Designing a minibinder against a Klebsiella acetyltransferase

A tryptophan on one strand of the target, a Klebsiella acetyltransferase, met the tail of a 77-residue minibinder through both packing and a hydrogen bond. All structures and binding effects described here were predicted by computer, and none was measured at the bench.

Target sequence: MKLPLTTPRLLLRRFRTEDLPSFSHYRNLPEVARFQSWTHYGMTEATAFYEQQRSQAFAEDESWFQLAVEIQANGALAGDVGIHFLDHGRQAELGMTFSPAYQHQGYAREAMRAVMALLFEQLAHHRLTAVVDTRNTGAIKLLEGLGFRREAHYRQNIFFKGEWGDEYLYALLRSEYQ

Starting binder: MPFLTERAREELREYAREFLTDDQVDKLMDIVNAYKDEEDQAVFQAARVGIAQNVDLSDESLRKLNRFLAKYERKKV

The two are predicted to dock like this:
Amino acid sequence: MKLPLTTPRLLLRRFRTEDLPSFSHYRNLPEVARFQSWTHYGMTEATAFYEQQRSQAFAEDESWFQLAVEIQANGALAGDVGIHFLDHGRQAELGMTFSPAYQHQGYAREAMRAVMALLFEQLAHHRLTAVVDTRNTGAIKLLEGLGFRREAHYRQNIFFKGEWGDEYLYALLRSEYQ
Amino acid sequence: MPFLTERAREELREYAREFLTDDQVDKLMDIVNAYKDEEDQAVFQAARVGIAQNVDLSDESLRKLNRFLAKYERKKV
Repeated sequence: MKLPLTTPRLLLRRFRTEDLPSFSHYRNLPEVARFQSWTHYGMTEATAFYEQQRSQAFAEDESWFQLAVEIQANGALAGDVGIHFLDHGRQAELGMTFSPAYQHQGYAREAMRAVMALLFEQLAHHRLTAVVDTRNTGAIKLLEGLGFRREAHYRQNIFFKGEWGDEYLYALLRSEYQ
Repeated sequence: MPFLTERAREELREYAREFLTDDQVDKLMDIVNAYKDEEDQAVFQAARVGIAQNVDLSDESLRKLNRFLAKYERKKV
């Protein structure tokens, strides 16, 4: 139930001040920011993020809680996973960002499996959702490989980095999680 | 679509008045309204930075505002 979450290679934990240089660095890379809701992410942005995160209790309803994804072998920050706790602990929305150095090595899938086990098995959530840009083929493959179903295609629902964009809504019910 | 609609900004103002001073509410709304015509979702982070730097908030007040803003914050996989 409580943090941290441990996997064979990862530790998923609360953010701490020491994470912020690495966190701001990978979020500020153009390829990482491409499908995300920011264009610039420096230490000022990371500090504001940390102040928001440190003030929260774990699993506080109606709040985004961010997990730092640490590589156990070397202590490096590989990425982050956001959980928007909703509906009095019955539903959650997920977000994630991984450093390019730690992509395509199964880390994102490993982290998401741990988060799904937390939410479905320990916290008894009924339904999980995630939103992706329709052009983000990596995220689409990740979610579908984890068993999420595409529930919606939002056409031109978001004005995003100078143009109208499309999004997919993915969902997974606890009854579908095995 | 703006990061907060006109309705959402009015709701924020009414909510914030429940736990912030008049001066804090004014500063908060000045920051939020600076983005009223912005359609790019990237402004969410800029607004959070502006709030953190310019509105003197207790931890409790920051949690309440973050819960309000979380309703409108879009995070993606």

That tryptophan was W64. The binder's third and fourth helices lay against the target, while its tail, residues 73 to 77, reached target W64, M96, V131 and E167. Each design was made from the running best, initially the starting binder.

The first design changed R to E at position 67, in helix 4, where arginine had formed a salt bridge with target E62 and a hydrogen bond to the backbone of target D61. The modelled interaction became far weaker, and the mutation was dropped. The binder could no longer be placed reliably, plausibly because a negative charge now faced an acidic patch.

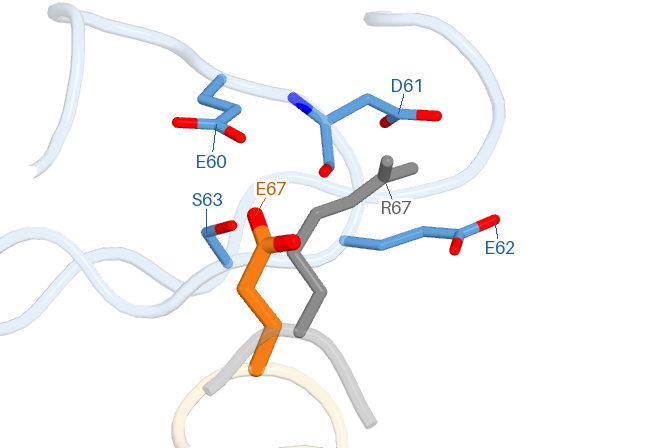
R to E at position 67, overlaid on the earlier pose, with the old side chain gray, the new one orange and target E60, D61, E62 and S63 blue. The close-ups each come from a single predicted structure, whose polar contacts are dashed; the text counts only contacts that most of the models share.

Next came K to R at position 75, where the tail's lysine had rested against target W64 and hydrogen-bonded to target Q66. This strengthened the modelled interaction and became the running best. Arginine kept both contacts and added a hydrogen bond to target Q52, probably because its broad guanidinium group could reach both glutamines.

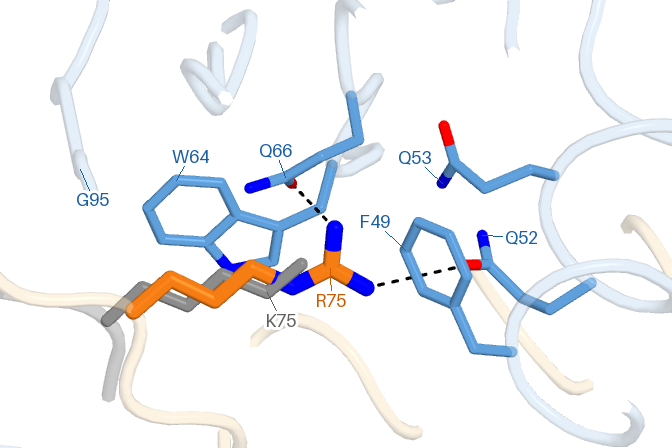
K to R at position 75, with target Q52, W64 and Q66.

The neighbouring mutation was K to R at position 76. This lysine had paired with target E167, touched V131 and hydrogen-bonded with F35, Q36 and M96. The modelled interaction grew stronger, and the mutation was kept. Arginine bridged to both D133 and E167 of the target and lay against F160, suggesting that its spread-out charge suited the pair of acids.

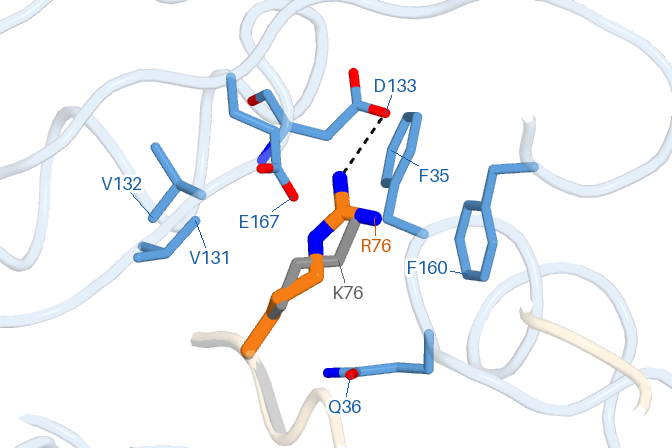
K to R at position 76, with target D133, F160 and E167.

In helix 4, A to P at position 70 replaced an alanine that touched target H84 and hydrogen-bonded through its backbone to target W64. A much weaker modelled interaction ruled the design out. No dependable pose emerged; proline's ring may have distorted the helix or crowded a tight spot.

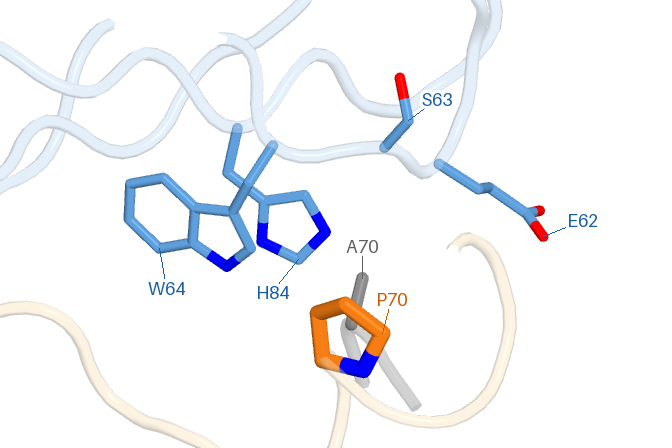
A to P at position 70, with target W64 and H84.

V to Y at position 49 altered a helix 3 residue that sat against target T44 and E45. The modelled interaction weakened sharply, so valine stayed. Tyrosine met target A48 and E51 instead, and binder D40 and Q41 lost contacts with the target loop around F160. The large ring seemed to have displaced the helix.

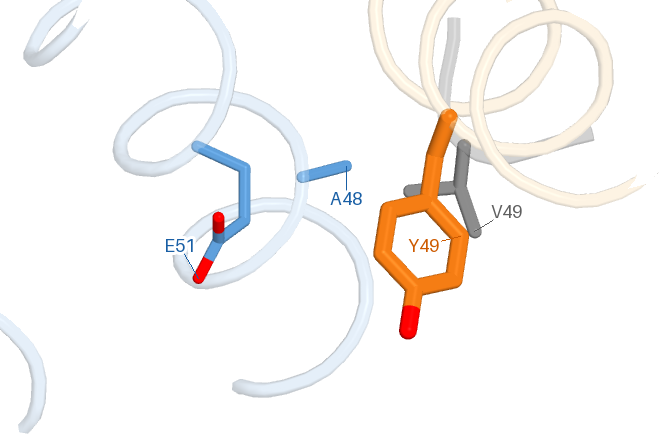
V to Y at position 49, with target A48 and E51 and the old binder overlaid on the new pose.

D to N at position 40 concerned an aspartate in helix 3 that touched target F159 and F160 and hydrogen-bonded to the backbone of K161 and G162. The modelled interaction was weaker, and the design was set aside. Asparagine only grazed target S37, and binder Q41 also lost its hold on the loop. Backbone NH groups there may have preferred a charged acceptor.

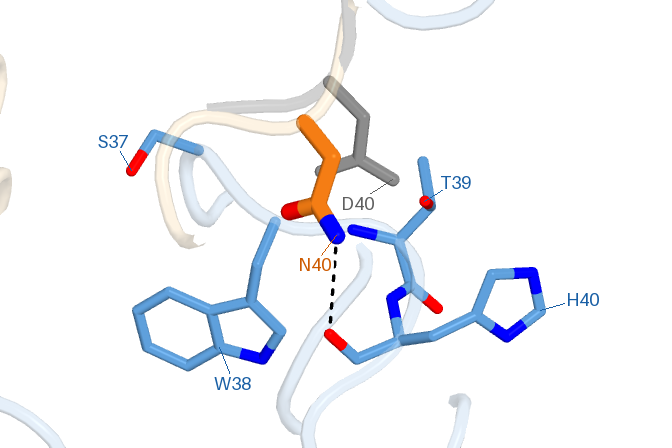
D to N at position 40, with target S37 to H40 and the old binder overlaid on the new pose.

Further along helix 3 came A to I at position 52, where alanine had contacted target A48. With a stronger modelled interaction, this design became the running best. Isoleucine reached target E51 as well as A48, probably filling spare room between the helices.

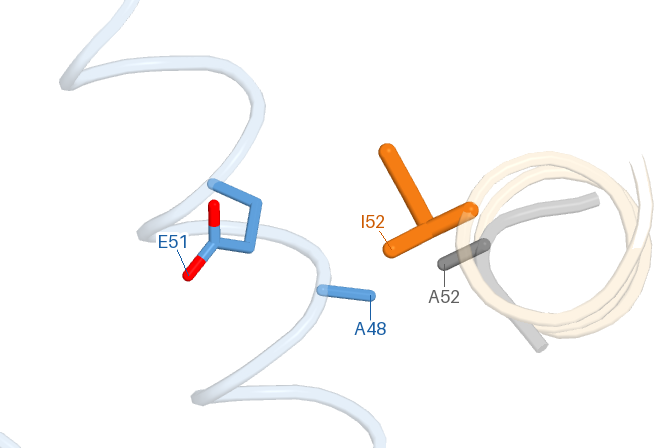
A to I at position 52, with target A48 and E51.

A to L at position 42 enlarged a helix 3 residue that had only brushed target S37, W38, T39 and F160. The modelled interaction hardly changed, and the running best stood. Leucine settled against target W38 and K161, but hydrogen bonds lost by binder D40, Q41 and N66 may have offset that packing.

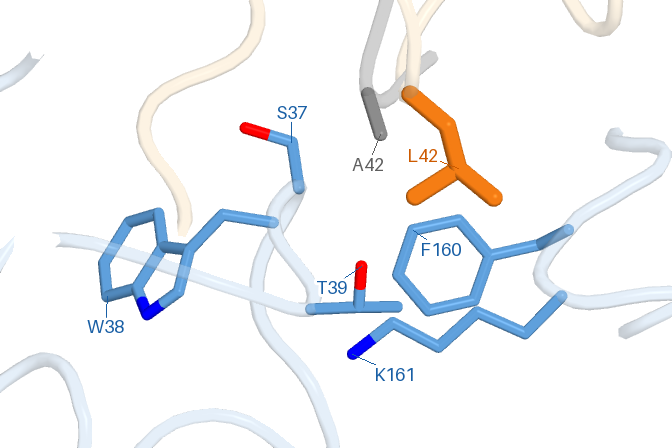
A to L at position 42, with target W38, F160 and K161.

In helix 2, D to E at position 23 changed a residue with no lasting target contact. The modelled interaction stayed about level, and aspartate was retained. Glutamate, with the same charge, likewise found no steady partner.

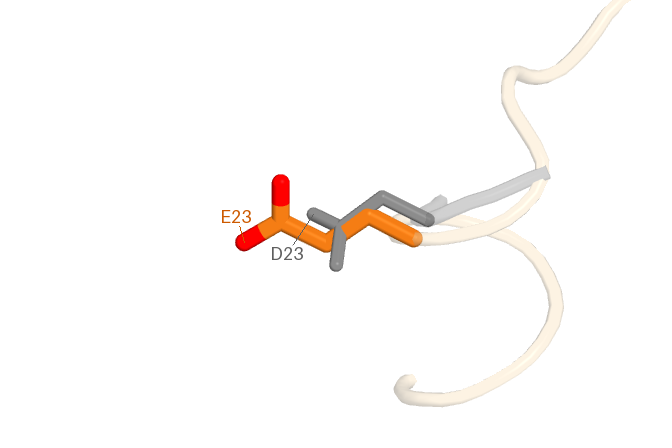
D to E at position 23, with no target residue near enough to draw.

S to D at position 61 put a charge on helix 4, where serine had made no consistent contact with the target. This left the modelled interaction much as it was and was not adopted. Aspartate did not engage the target either.

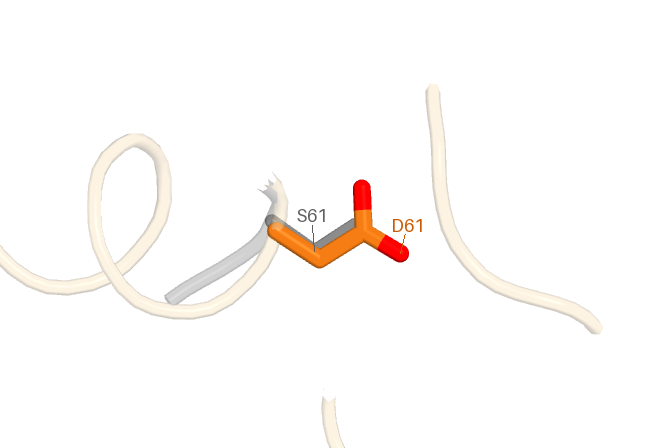
S to D at position 61, with no target residue within drawing range.

Another design tried A to V at position 70, where alanine nestled against target S63 and H84 and bonded through its backbone to W64. The modelled interaction came out far weaker, and alanine remained. Valine touched target W64 and H84, while binder V49, I52 and R67 lost contacts. As perhaps with proline, extra bulk near the backbone may have kept the helix from seating.

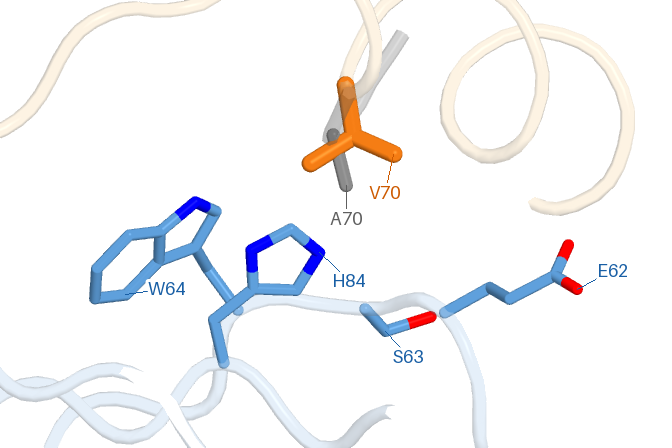
A to V at position 70, with target S63, W64 and H84.

Three mutations then came together: Y to N at position 35, A to L at position 42 and A to V at position 47. Binder Y35 and A47 had no steady target partners, and A42 skimmed the target around W38. The modelled interaction strengthened, and all three were carried forward. Leucine lay against target S37, W38 and K161, and binder E39 gained contacts with target F160 and K161, while binder N35 and V47 stayed off the interface. Leucine alone had made little difference, so one or both companions presumably mattered, though the contacts did not show how.

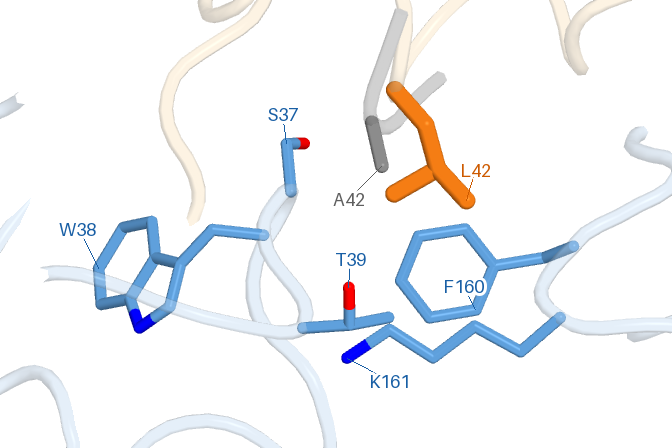
A to L at position 42, with target S37, W38 and K161.

A to T at position 70 replaced an alanine that now touched target S63 and H84, with a backbone hydrogen bond to the latter. The result was a far weaker modelled interaction, and the mutation was discarded. Threonine contacted target S63, W64 and H84, and binder R67 lost its bond to target D61. Polar threonine and nonpolar valine both branch near the backbone, so shape was the likelier problem.

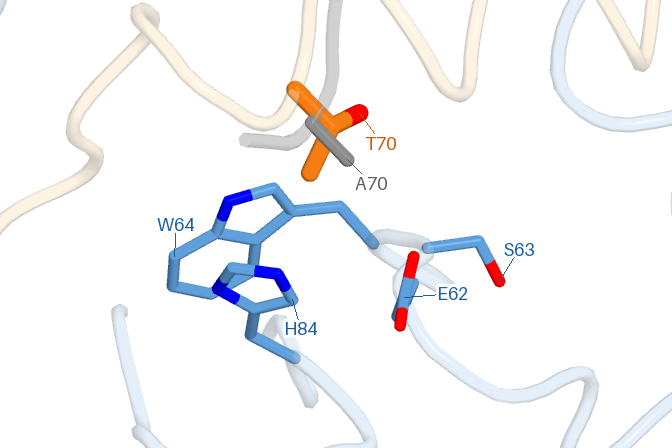
A to T at position 70, with target S63, W64 and H84.

One residue earlier, L to F at position 69 swapped a leucine that lacked any stable target contact. Little changed in the modelled interaction, so leucine was kept. The aromatic ring found no regular partner on the target.

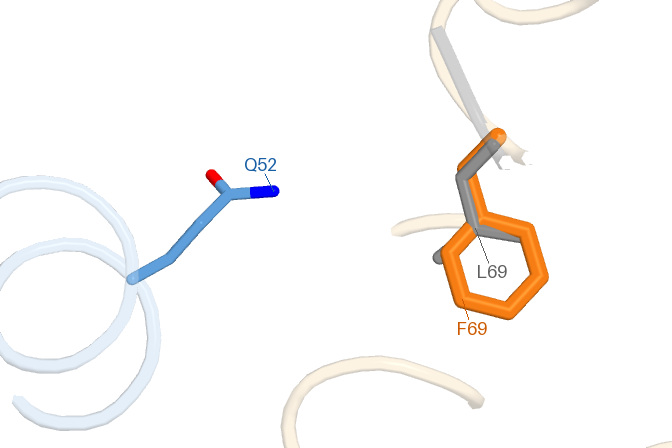
L to F at position 69, with target Q52.

At the tail's tip came V to I at position 77. Valine had touched target G95, V132 and L143, with its backbone bonded to V131 and N136. The modelled interaction was about as strong as before, and valine stayed. Isoleucine preserved those bonds and exchanged target V132 for L94, M96, A130 and A139. The contacts did not explain why wider packing brought no gain.

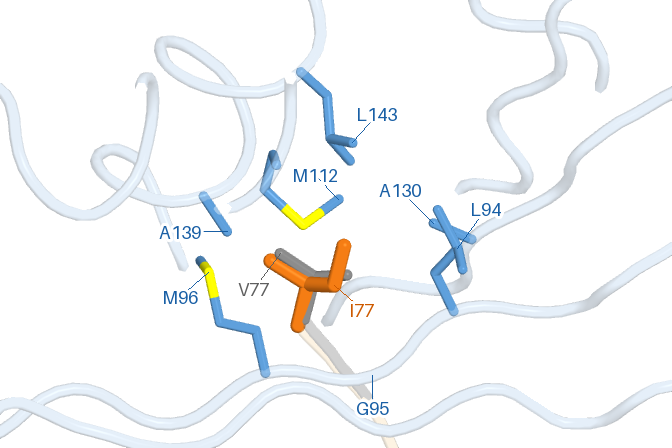
V to I at position 77, with target L94, M96, A130, A139 and L143.

One design combined Q to K at position 45, D to Y at position 59 and L to H at position 62. Glutamine had contacted target H40, Y41 and E45, aspartate had paired with target R54 and touched S55, and leucine had grazed target E51 and S55. Together they weakened the modelled interaction, and none was kept. Lysine added target W38 and histidine leaned on target E51, but tyrosine only brushed target R54 and S55. The lost salt bridge was a plausible cause, although no mutation was tested alone.

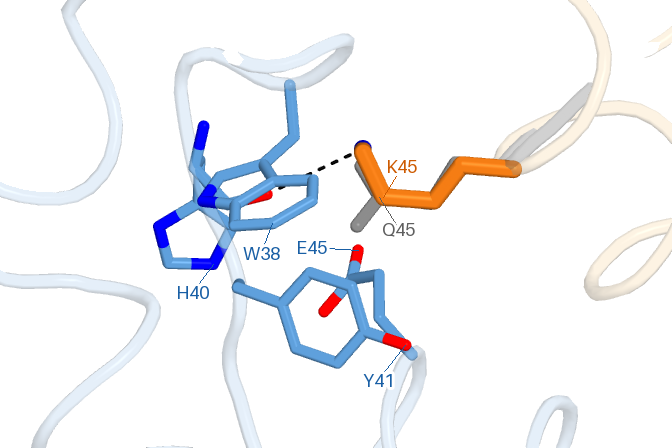
Q to K at position 45, with target W38, H40, Y41 and E45.

Q to L at position 41 replaced a helix 3 glutamine resting on target I158. The modelled interaction held roughly steady, leaving the running best in place. Leucine touched target F160 as well as I158, apparently adding too little to matter.

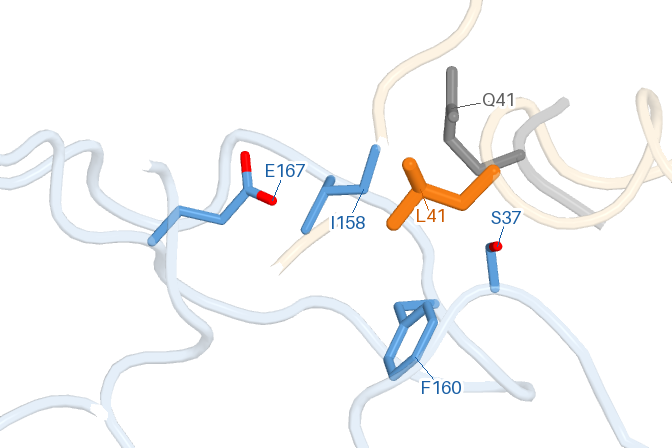
Q to L at position 41, with target I158 and F160.

The best design overall carried N35, L42, V47, I52, R75 and R76. Its modelled interaction was far stronger than that of the starting binder, and its interface was predicted with confidence.

Final binder: MPFLTERAREELREYAREFLTDDQVDKLMDIVNANKDEEDQLVFQAVRVGIIQNVDLSDESLRKLNRFLAKYERRRV

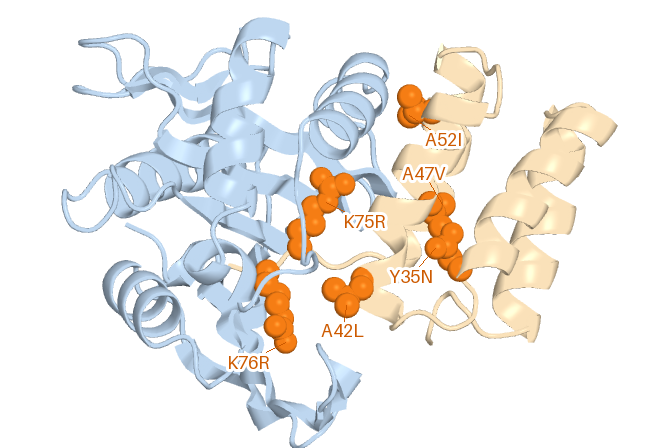
The whole final complex, with the target pale blue, the binder pale orange and side chains that differ from the start as orange spheres.

Against this target, the predictions favored a tail with arginine at position 75, beside target W64 and Q66, and at position 76, between target D133 and E167. Valine and isoleucine served about equally at position 77. On helix 4, they favored a positive side chain at position 67 facing target E62, a small alanine at position 70 and, less certainly, aspartate at position 59 opposite target R54. On helix 3, they preferred aspartate to asparagine at position 40, compact valine at position 49 and the larger isoleucine at position 52, while leucine at position 42 featured in a gain only alongside other mutations. The changes to avoid, by these predictions, were a negative charge at position 67, a bulky ring at position 49, and proline or a branched side chain at position 70.